# Minibinder mutations against an RlpA-like domain

The target was the RlpA-like protein double-psi beta-barrel domain-containing protein from Phreatobacter.

Target sequence: MSRFVVSAVFAVACSLLSGSAQAQYAGNMDDTWQSVLRRWVGNGWKPFHEGGYNFQAPSMDGRRFGAGLRAGEPVTFVAICGNCTTVRLIVRDASNTVLVDVTPRSGPSTASLTPRQTSAGSIQLIPIECRRDTCPVRYTSFTPR

Starting minibinder: MLKFEIEFKSAKELAEKLLKIFEELKKQGFEIDKISLIPKNKNGDEDPFDWIAPKKSELDYFLKGFIKFIKKLGAKKVIMRIWER

Computed backbone of the complex, before any changes:
Amino acid sequence: MSRFVVSAVFAVACSLLSGSAQAQYAGNMDDTWQSVLRRWVGNGWKPFHEGGYNFQAPSMDGRRFGAGLRAGEPVTFVAICGNCTTVRLIVRDASNTVLVDVTPRSGPSTASLTPRQTSAGSIQLIPIECRRDTCPVRYTSFTPR
Amino acid sequence: MLKFEIEFKSAKELAEKLLKIFEELKKQGFEIDKISLIPKNKNGDEDPFDWIAPKKSELDYFLKGFIKFIKKLGAKKVIMRIWER
């Protein structure tokens, strides 16, 4: 009689723990994005695009976009992904020199810099531990004004 | 925000069209704050290129960088959004 009651309690507890572990890897991208916006907008930063740029990025090399960098003006790039652990975020100048290369352990990836020279740079976004050939990625830049 | 849809047959044609738009906006006293250029590659995918307003002295670097980007994509159309300061 008590063996069946104990078994039911353990099964429920195991289900709850499994759900918690999955939440660490597969965040809801819309909820995560709203958290990113609240953090940066709440601190006076303005997003280039509130909805962000949304795309599928290959797991091997990600995707690379143009990004204008202005000398002396702070900029922050934030990226998130779905079905992956985090995003490797690489900012390069027009000469292809790496200015920032960050890979957090998990969650949103953030790169902040004040460029030393104005250039037509790029941003590369690589979904890390992507479970598929491509993973959804969302990003925007923020500026303090 | 101003939005332009720009079709072109070559990167040189695009650069000429962009320069005309920038010059006209400057004549009107429009102070550019931000520029977003979204070319569509041959598969229709968007590849954004965002720039905080280039000064006149930076325009050459801006156009050269974007032209290099456009050539890799094979794009024939760009959607440009411009925000005023």

All structures and binding outcomes described here were predicted by computer, not measured.

## p.Ala53Asp

The binder's loop residue Ala53 hydrogen-bonded through its backbone to target Arg70. With p.Ala53Asp, predicted affinity increased greatly, and the mutant became the reference, the best design so far and the basis for further mutations.

Asp53 kept that bond, while binder Pro48 gained a backbone bond to target Gly66 and binder Phe49 packed against target Ala67 and Gly68. A negative charge near the arginine may have helped seat this segment, although no new salt bridge appeared.

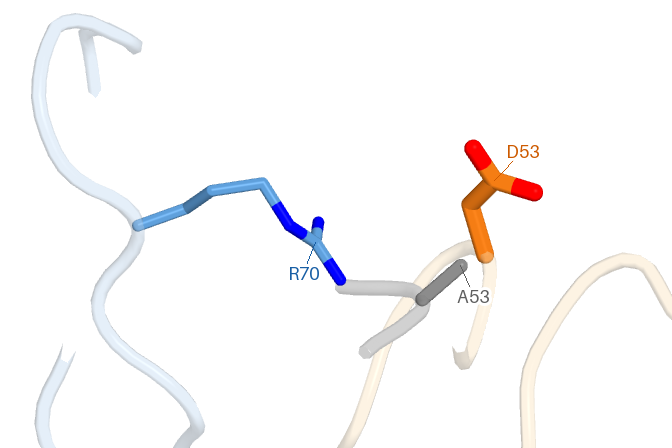
The p.Ala53Asp site beside target Arg70, with the old side chain gray, the new one orange and target residues blue. Here and below, any dashes link polar atoms that lie close in one sampled model; some don't hold up in repeat predictions, and the text doesn't count them.

## p.Pro48Leu and p.Pro54Asp

Two binder loop prolines were replaced: Pro48, which rested on target Tyr53 and Phe65 and bonded to the Gly66 backbone, and Pro54, which grazed target Arg70. The mutant scored far below the reference, with no reliable binding position. Proline restricts the backbone, so either mutation might have loosened a loop.

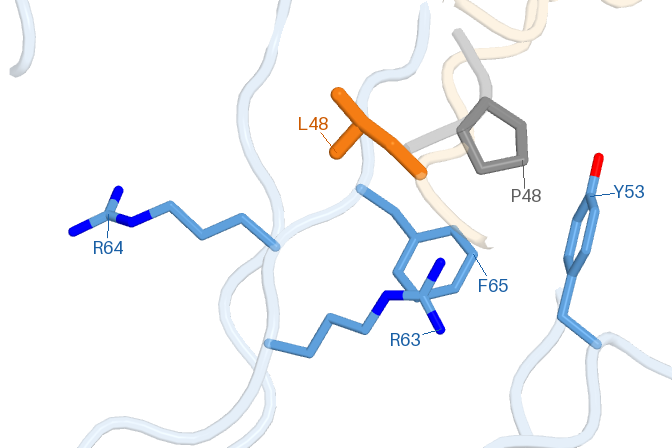
The p.Pro48Leu site, overlaid on the reference pose, with target Tyr53, Arg63, Arg64 and Phe65.

## p.Trp51Phe

Trp51, in the binder's third strand, made only marginal contact with target Phe48 and Arg70. The smaller ring was predicted to be very harmful, and the binder could not be placed with confidence. Such light contacts did not explain the loss; the tryptophan may have supported the binder's own structure.

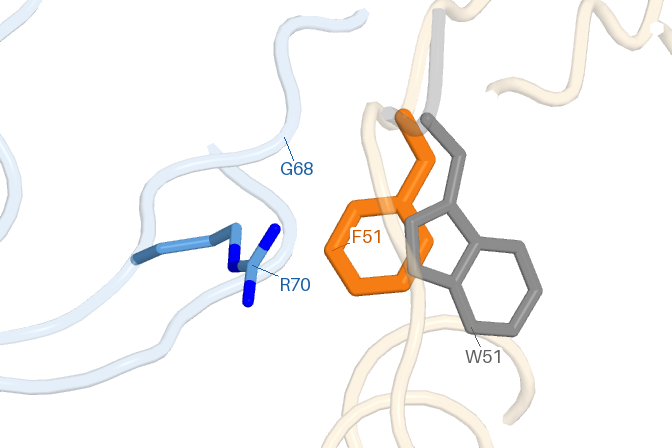
The p.Trp51Phe site with target Gly68 and Arg70.

## p.Asp45Ile and p.Asp50Glu

Binder Asp45, in a loop, brushed target Arg63. Binder Asp50, in the third strand, lay against target Phe48 and Tyr53, hydrogen-bonded to that tyrosine and paired with the backbone of Gly66 and Gly68. Predicted affinity decreased sharply, and the docking became uncertain. Asp50 had more contacts to lose, but the two effects could not be separated here.

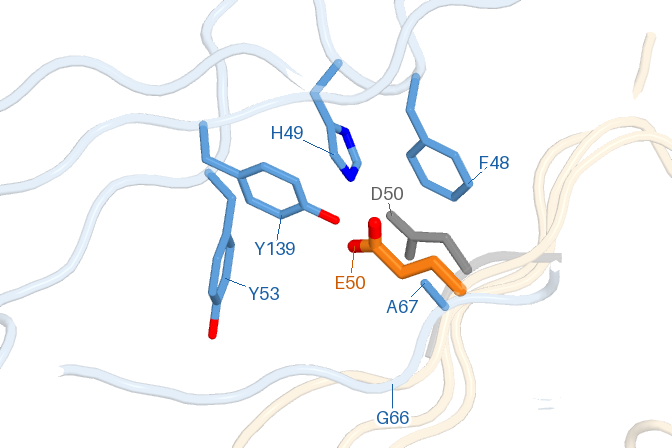
The p.Asp50Glu site with target Phe48, Tyr53 and Gly66.

## p.Leu2Trp and p.Phe49Met

Leu2, in the binder's first strand, had no lasting target contact, whereas Phe49, in its third, covered target Gly66, Ala67, Gly68 and Ala120. The pair was predicted to be strongly harmful, yielding no dependable complex. A flat ring plausibly suited these small residues better than flexible methionine, though the added tryptophan could also have been responsible.

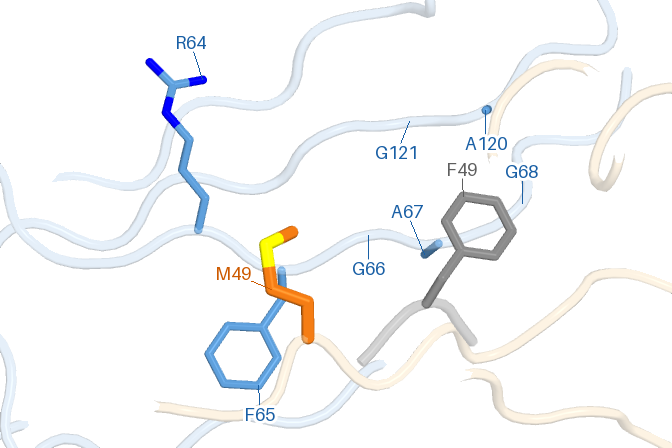
The p.Phe49Met site, overlaid on the reference pose, with target Gly66, Ala67, Gly68 and Ala120.

## p.Ile52Ser

Ile52, in the binder's third strand, leaned on target Phe48 and Thr143 and bonded through its backbone to Arg70. The serine mutant scored above the reference and replaced it.

Ser52 retained only the backbone bond, and binder Phe62 and Trp83 lost contact with target Ala120 and Phe48, respectively. The contacts did not account for the gain, but hydrophobic bulk appeared unnecessary here.

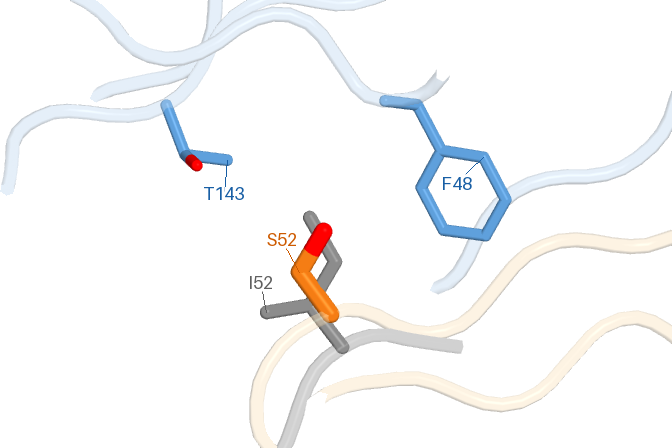
The p.Ile52Ser site with target Phe48 and Thr143.

## p.Ile35Arg and p.Glu46Ser

Ile35, in the binder's second strand, lightly touched target Phe48, and binder Glu46, in a loop, did likewise with target Arg63. The mutant fell far below the reference in predicted affinity and had no well-defined placement. Arginine may have disturbed the binder's packing, or serine may have removed a useful attraction to Arg63; neither was tested alone.

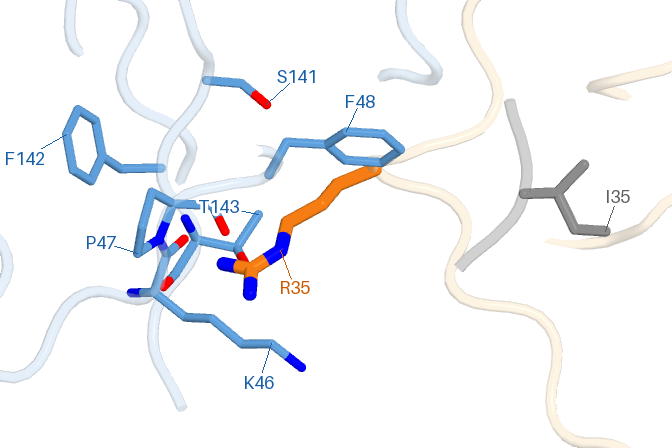
The p.Ile35Arg site, overlaid on the reference pose, with target Lys46, Phe48 and Thr143.

## p.Pro54Asp

The binder's Pro54, at the fringe of target Arg70, was now replaced alone. A large decrease in predicted affinity followed, with no trustworthy docked arrangement. Since the proline contributed little contact, its value probably lay in shaping the loop.

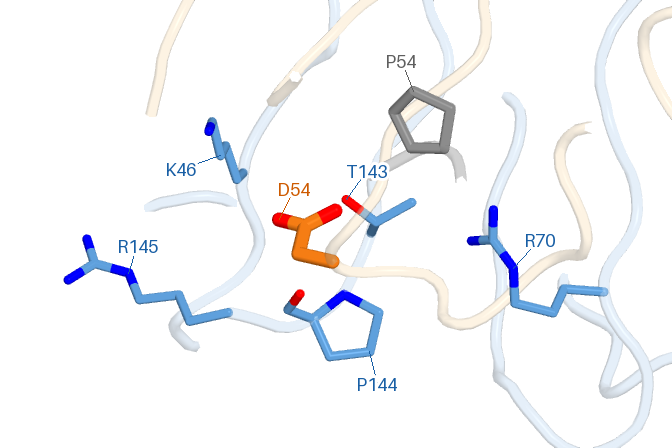
The p.Pro54Asp site, overlaid on the reference pose, with target Arg70, Thr143 and Arg145.

## p.Glu58Tyr

Glu58, on the binder's second helix, lay against target Arg70 and formed a salt bridge with it. Tyrosine was predicted to be very harmful, leaving the binding mode unresolved. A bulky neutral ring could not reproduce the charge pair, which likely helped anchor the helix.

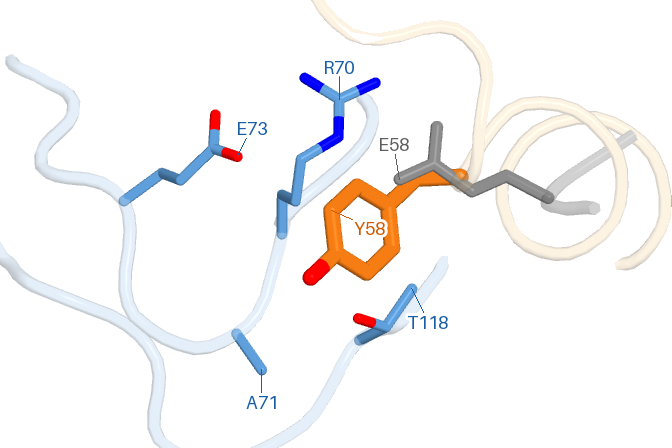
The p.Glu58Tyr site, overlaid on the reference pose, with target Arg70, Glu73 and Thr118.

## p.Asp50Glu

This mutation lengthened only binder Asp50, which contacted target Phe48, Tyr53, Gly66 and Gly68. The mutant scored well below the reference, a large loss.

Glu50 kept the backbone pairing and the Phe48 contact but lost both packing and hydrogen bonding to target Tyr53. Binder Ser36 lost its bond to that tyrosine too. With charge unchanged, the extra methylene probably put the carboxylate out of position.

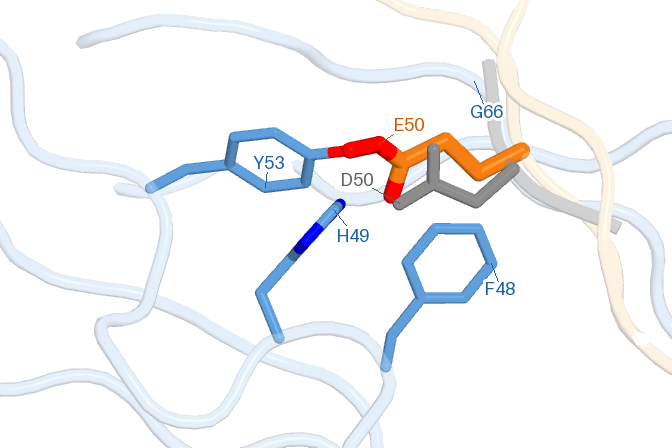
The p.Asp50Glu site with target Phe48, His49, Tyr53 and Gly66.

## p.Ile35Val and p.Asp47Leu

Binder Ile35 skimmed target Phe48, while binder Asp47, in a loop, formed a salt bridge with target Arg63 and packed against Arg64. Together the mutations were predicted to be helpful, and both entered the reference.

Val35 remained peripheral, but Leu47 settled against target Phe55, Arg63 and Phe65. Binder Asp45 gained contacts with target Phe55 and the Gln56 backbone, and binder Ile38 reached target Tyr53. Nonpolar packing on the aromatic rings may have outweighed the salt bridge, although this mutant alone could not assign credit.

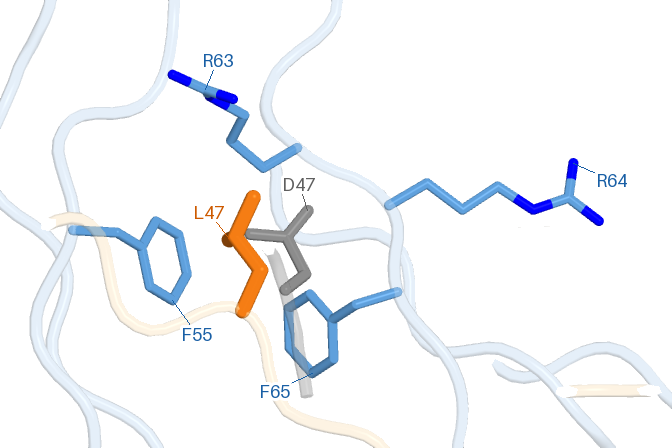
The p.Asp47Leu site with target Phe55, Arg63, Arg64 and Phe65.

## p.Ala15Arg

Ala15, on the binder's first helix, had no persistent contact with the target. Predicted affinity increased with arginine, which was carried forward.

Arg15 also stayed clear of the target. Elsewhere, binder Asp33 gained a salt bridge to target Arg145, and binder Trp51 and Phe69 packed on target Gly68 and Arg64, respectively. The effect was presumably indirect, and its cause was unclear.

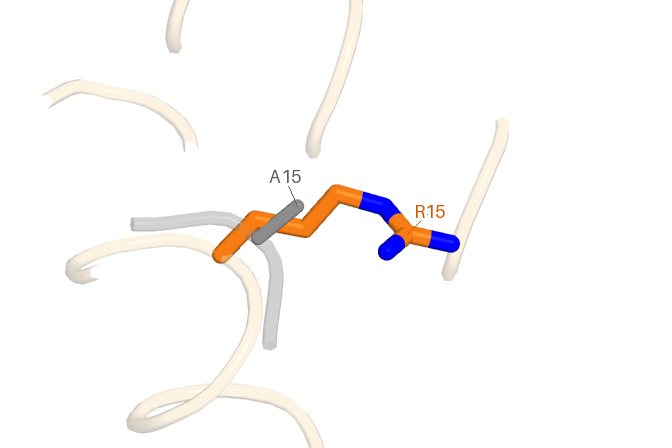
The p.Ala15Arg site, with no target residue near enough to draw.

## p.Pro54Asp

In the updated reference, binder Pro54 still only grazed target Arg70. Aspartate was again predicted to be severely harmful.

This time Asp54 was modelled near the like charge of target Glu73. Binder Lys34 lost its bonds to target Thr143 and Arg145, and binder Ser36 its bond to target Tyr53. Repulsion may have compounded the loss of loop rigidity.

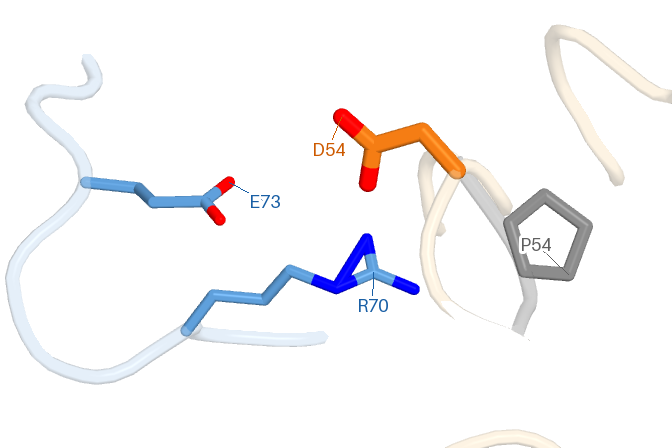
The p.Pro54Asp site with target Arg70 and Glu73, the earlier binder overlaid on the mutant's pose.

## p.Pro48Leu and p.Tyr61Phe

Binder Pro48 now nestled among target Tyr53, Phe65 and Tyr139. Tyr61, on the binder's second helix, packed against target Ser119 and Ala120 and hydrogen-bonded to the latter's backbone. The double mutant scored far below the reference.

Leu48 lost Tyr139 while gaining a backbone bond to target Gly66. Phe61, lacking the hydroxyl, gave up its former contacts and moved onto target Thr118. Either change could have contributed.

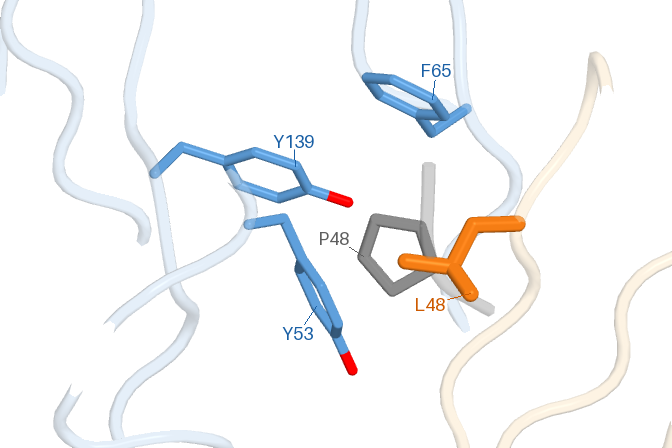
The p.Pro48Leu site with target Tyr53, Phe65 and Tyr139.

## p.Phe30Ile and p.Asp53Ala

Binder Phe30 lay in a loop without stable target contact. Binder Asp53 bonded to and packed against target Arg70, with the like charge of Glu73 nearby. Predicted affinity decreased when both were replaced.

Ala53 kept only the backbone bond, and binder Phe69 left target Arg64, Gly66 and Ser122. This agreed with the earlier benefit of aspartate, though Ile30 could have shared the blame.

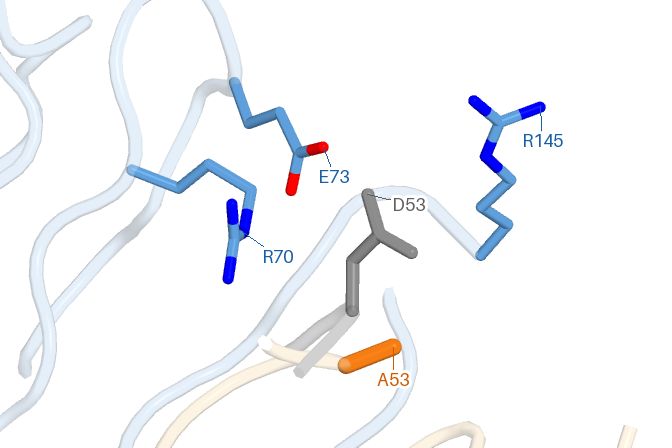
The p.Asp53Ala site with target Arg70, Glu73 and Arg145.

## p.Pro48Leu

Binder Pro48, held among the three aromatic target residues, was mutated by itself. Leucine was predicted to be highly harmful.

It kept target Tyr53 and Phe65 and added the Gly66 backbone bond, but again lost Tyr139. Binder Asp33 and Lys34 also switched from target Arg145 and Thr143 to Lys46 and Phe48. Hydrophobicity alone seemed insufficient: proline's compact, rigid ring probably fitted this site better.

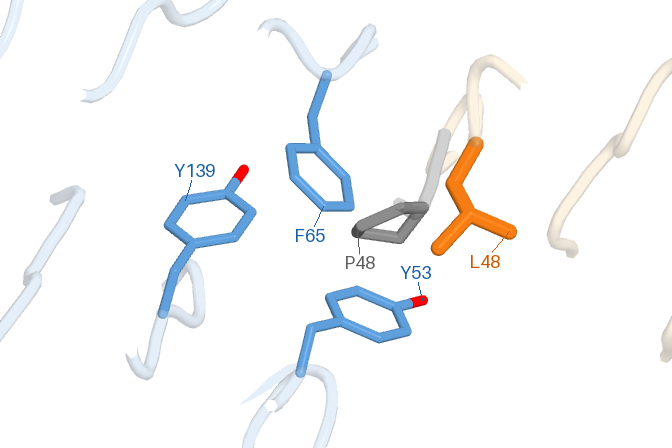
The single mutation p.Pro48Leu with target Tyr53, Phe65 and Tyr139.

## p.Leu47Asp

Binder Leu47, lying on target Phe55, Arg63 and Phe65, was returned to aspartate while Val35 stayed. Predicted affinity decreased steeply.

Asp47 recovered the Arg63 salt bridge and Arg64 contact but lost both phenylalanines. This reversal isolated the value of leucine, suggesting that the patch rewarded nonpolar packing more than charge pairing at this position.

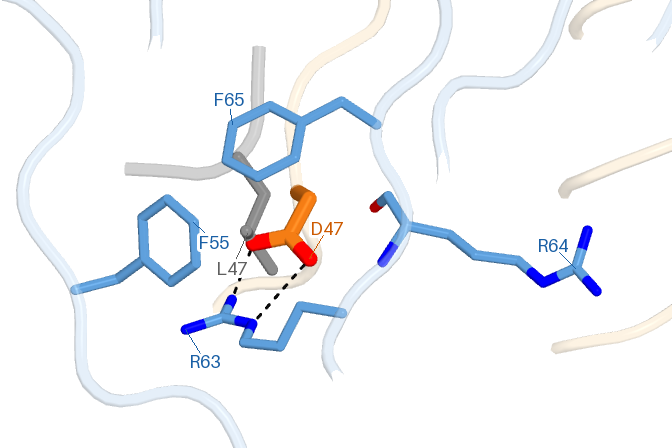
The p.Leu47Asp site with target Phe55, Arg63, Arg64 and Phe65.

## p.Lys3Arg

Lys3, in the binder's first strand, made no sustained target contact. Arginine was predicted to be harmless but no improvement, and was not retained. It likewise stayed off the interface and preserved the positive charge.

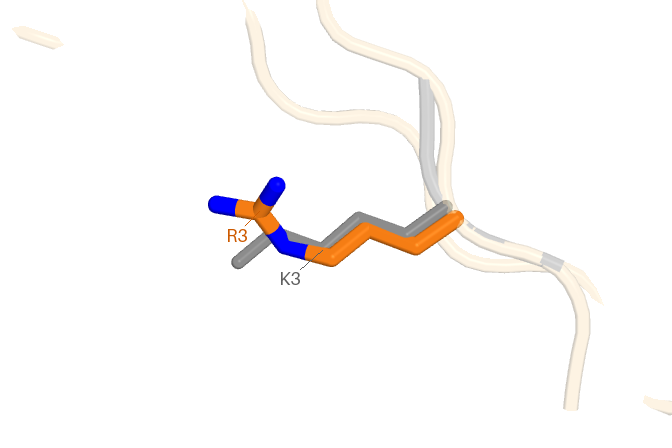
The p.Lys3Arg site, with no target residue in drawing range.

## p.Val35Leu

Binder Val35 made only glancing contact with target Phe48. The leucine mutant scored about level with the reference, which was kept.

Leu35 was equally peripheral. Binder Asp33 and Lys34 lost their bonds to target Arg145, suggesting that these mattered little by themselves.

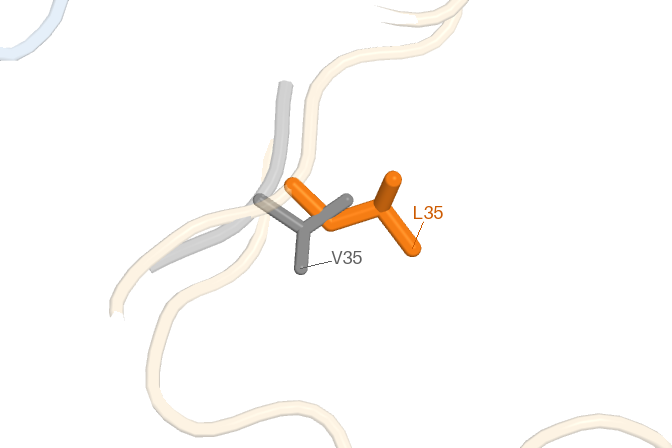
The p.Val35Leu site, with no target residue close enough to show.

## The final design and the target's preferences

The best design carried p.Ala15Arg, p.Ile35Val, p.Asp47Leu, p.Ile52Ser and p.Ala53Asp. It scored far above the starting minibinder, with a confidently predicted interface.

Final sequence: MLKFEIEFKSAKELREKLLKIFEELKKQGFEIDKVSLIPKNKNGDELPFDWSDPKKSELDYFLKGFIKFIKKLGAKKVIMRIWER

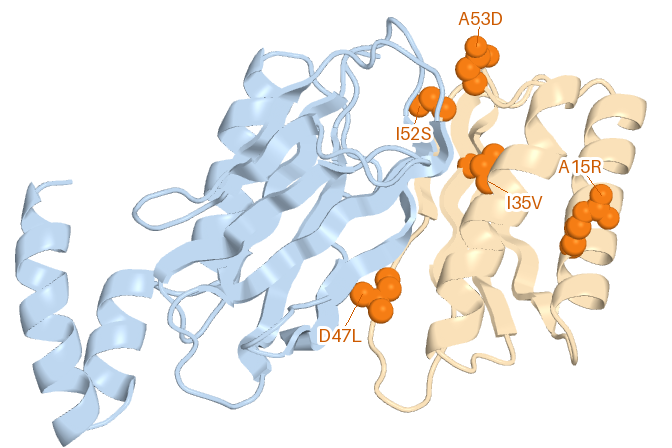
The whole final complex, with the target pale blue, the binder pale orange and side chains differing from the start as orange spheres.

The predictions favored an interface built around binder residues 47 to 53. They preferred nonpolar Leu47 against target Phe55 and Phe65, compact Pro48 among target Tyr53, Phe65 and Tyr139, and short, acidic Asp50 bonded to target Tyr53. They also favored large Trp51 and small Ser52, for less evident reasons. Near target Arg70, acidic binder Asp53 and Glu58 did best, with Pro54 probably holding the loop in shape.

Binder Phe49, Tyr61, Phe62 and Phe69 laid aromatic rings over the target strands around Gly66 and Ala120, though none was tested alone. Arg15 was favored without touching the target, and position 35 tolerated valine or leucine.

The predictions argued against leucine at binder position 48, aspartate at 47 or 54, a longer acid at 50, a smaller ring at 51 and tyrosine in place of the salt bridge at 58.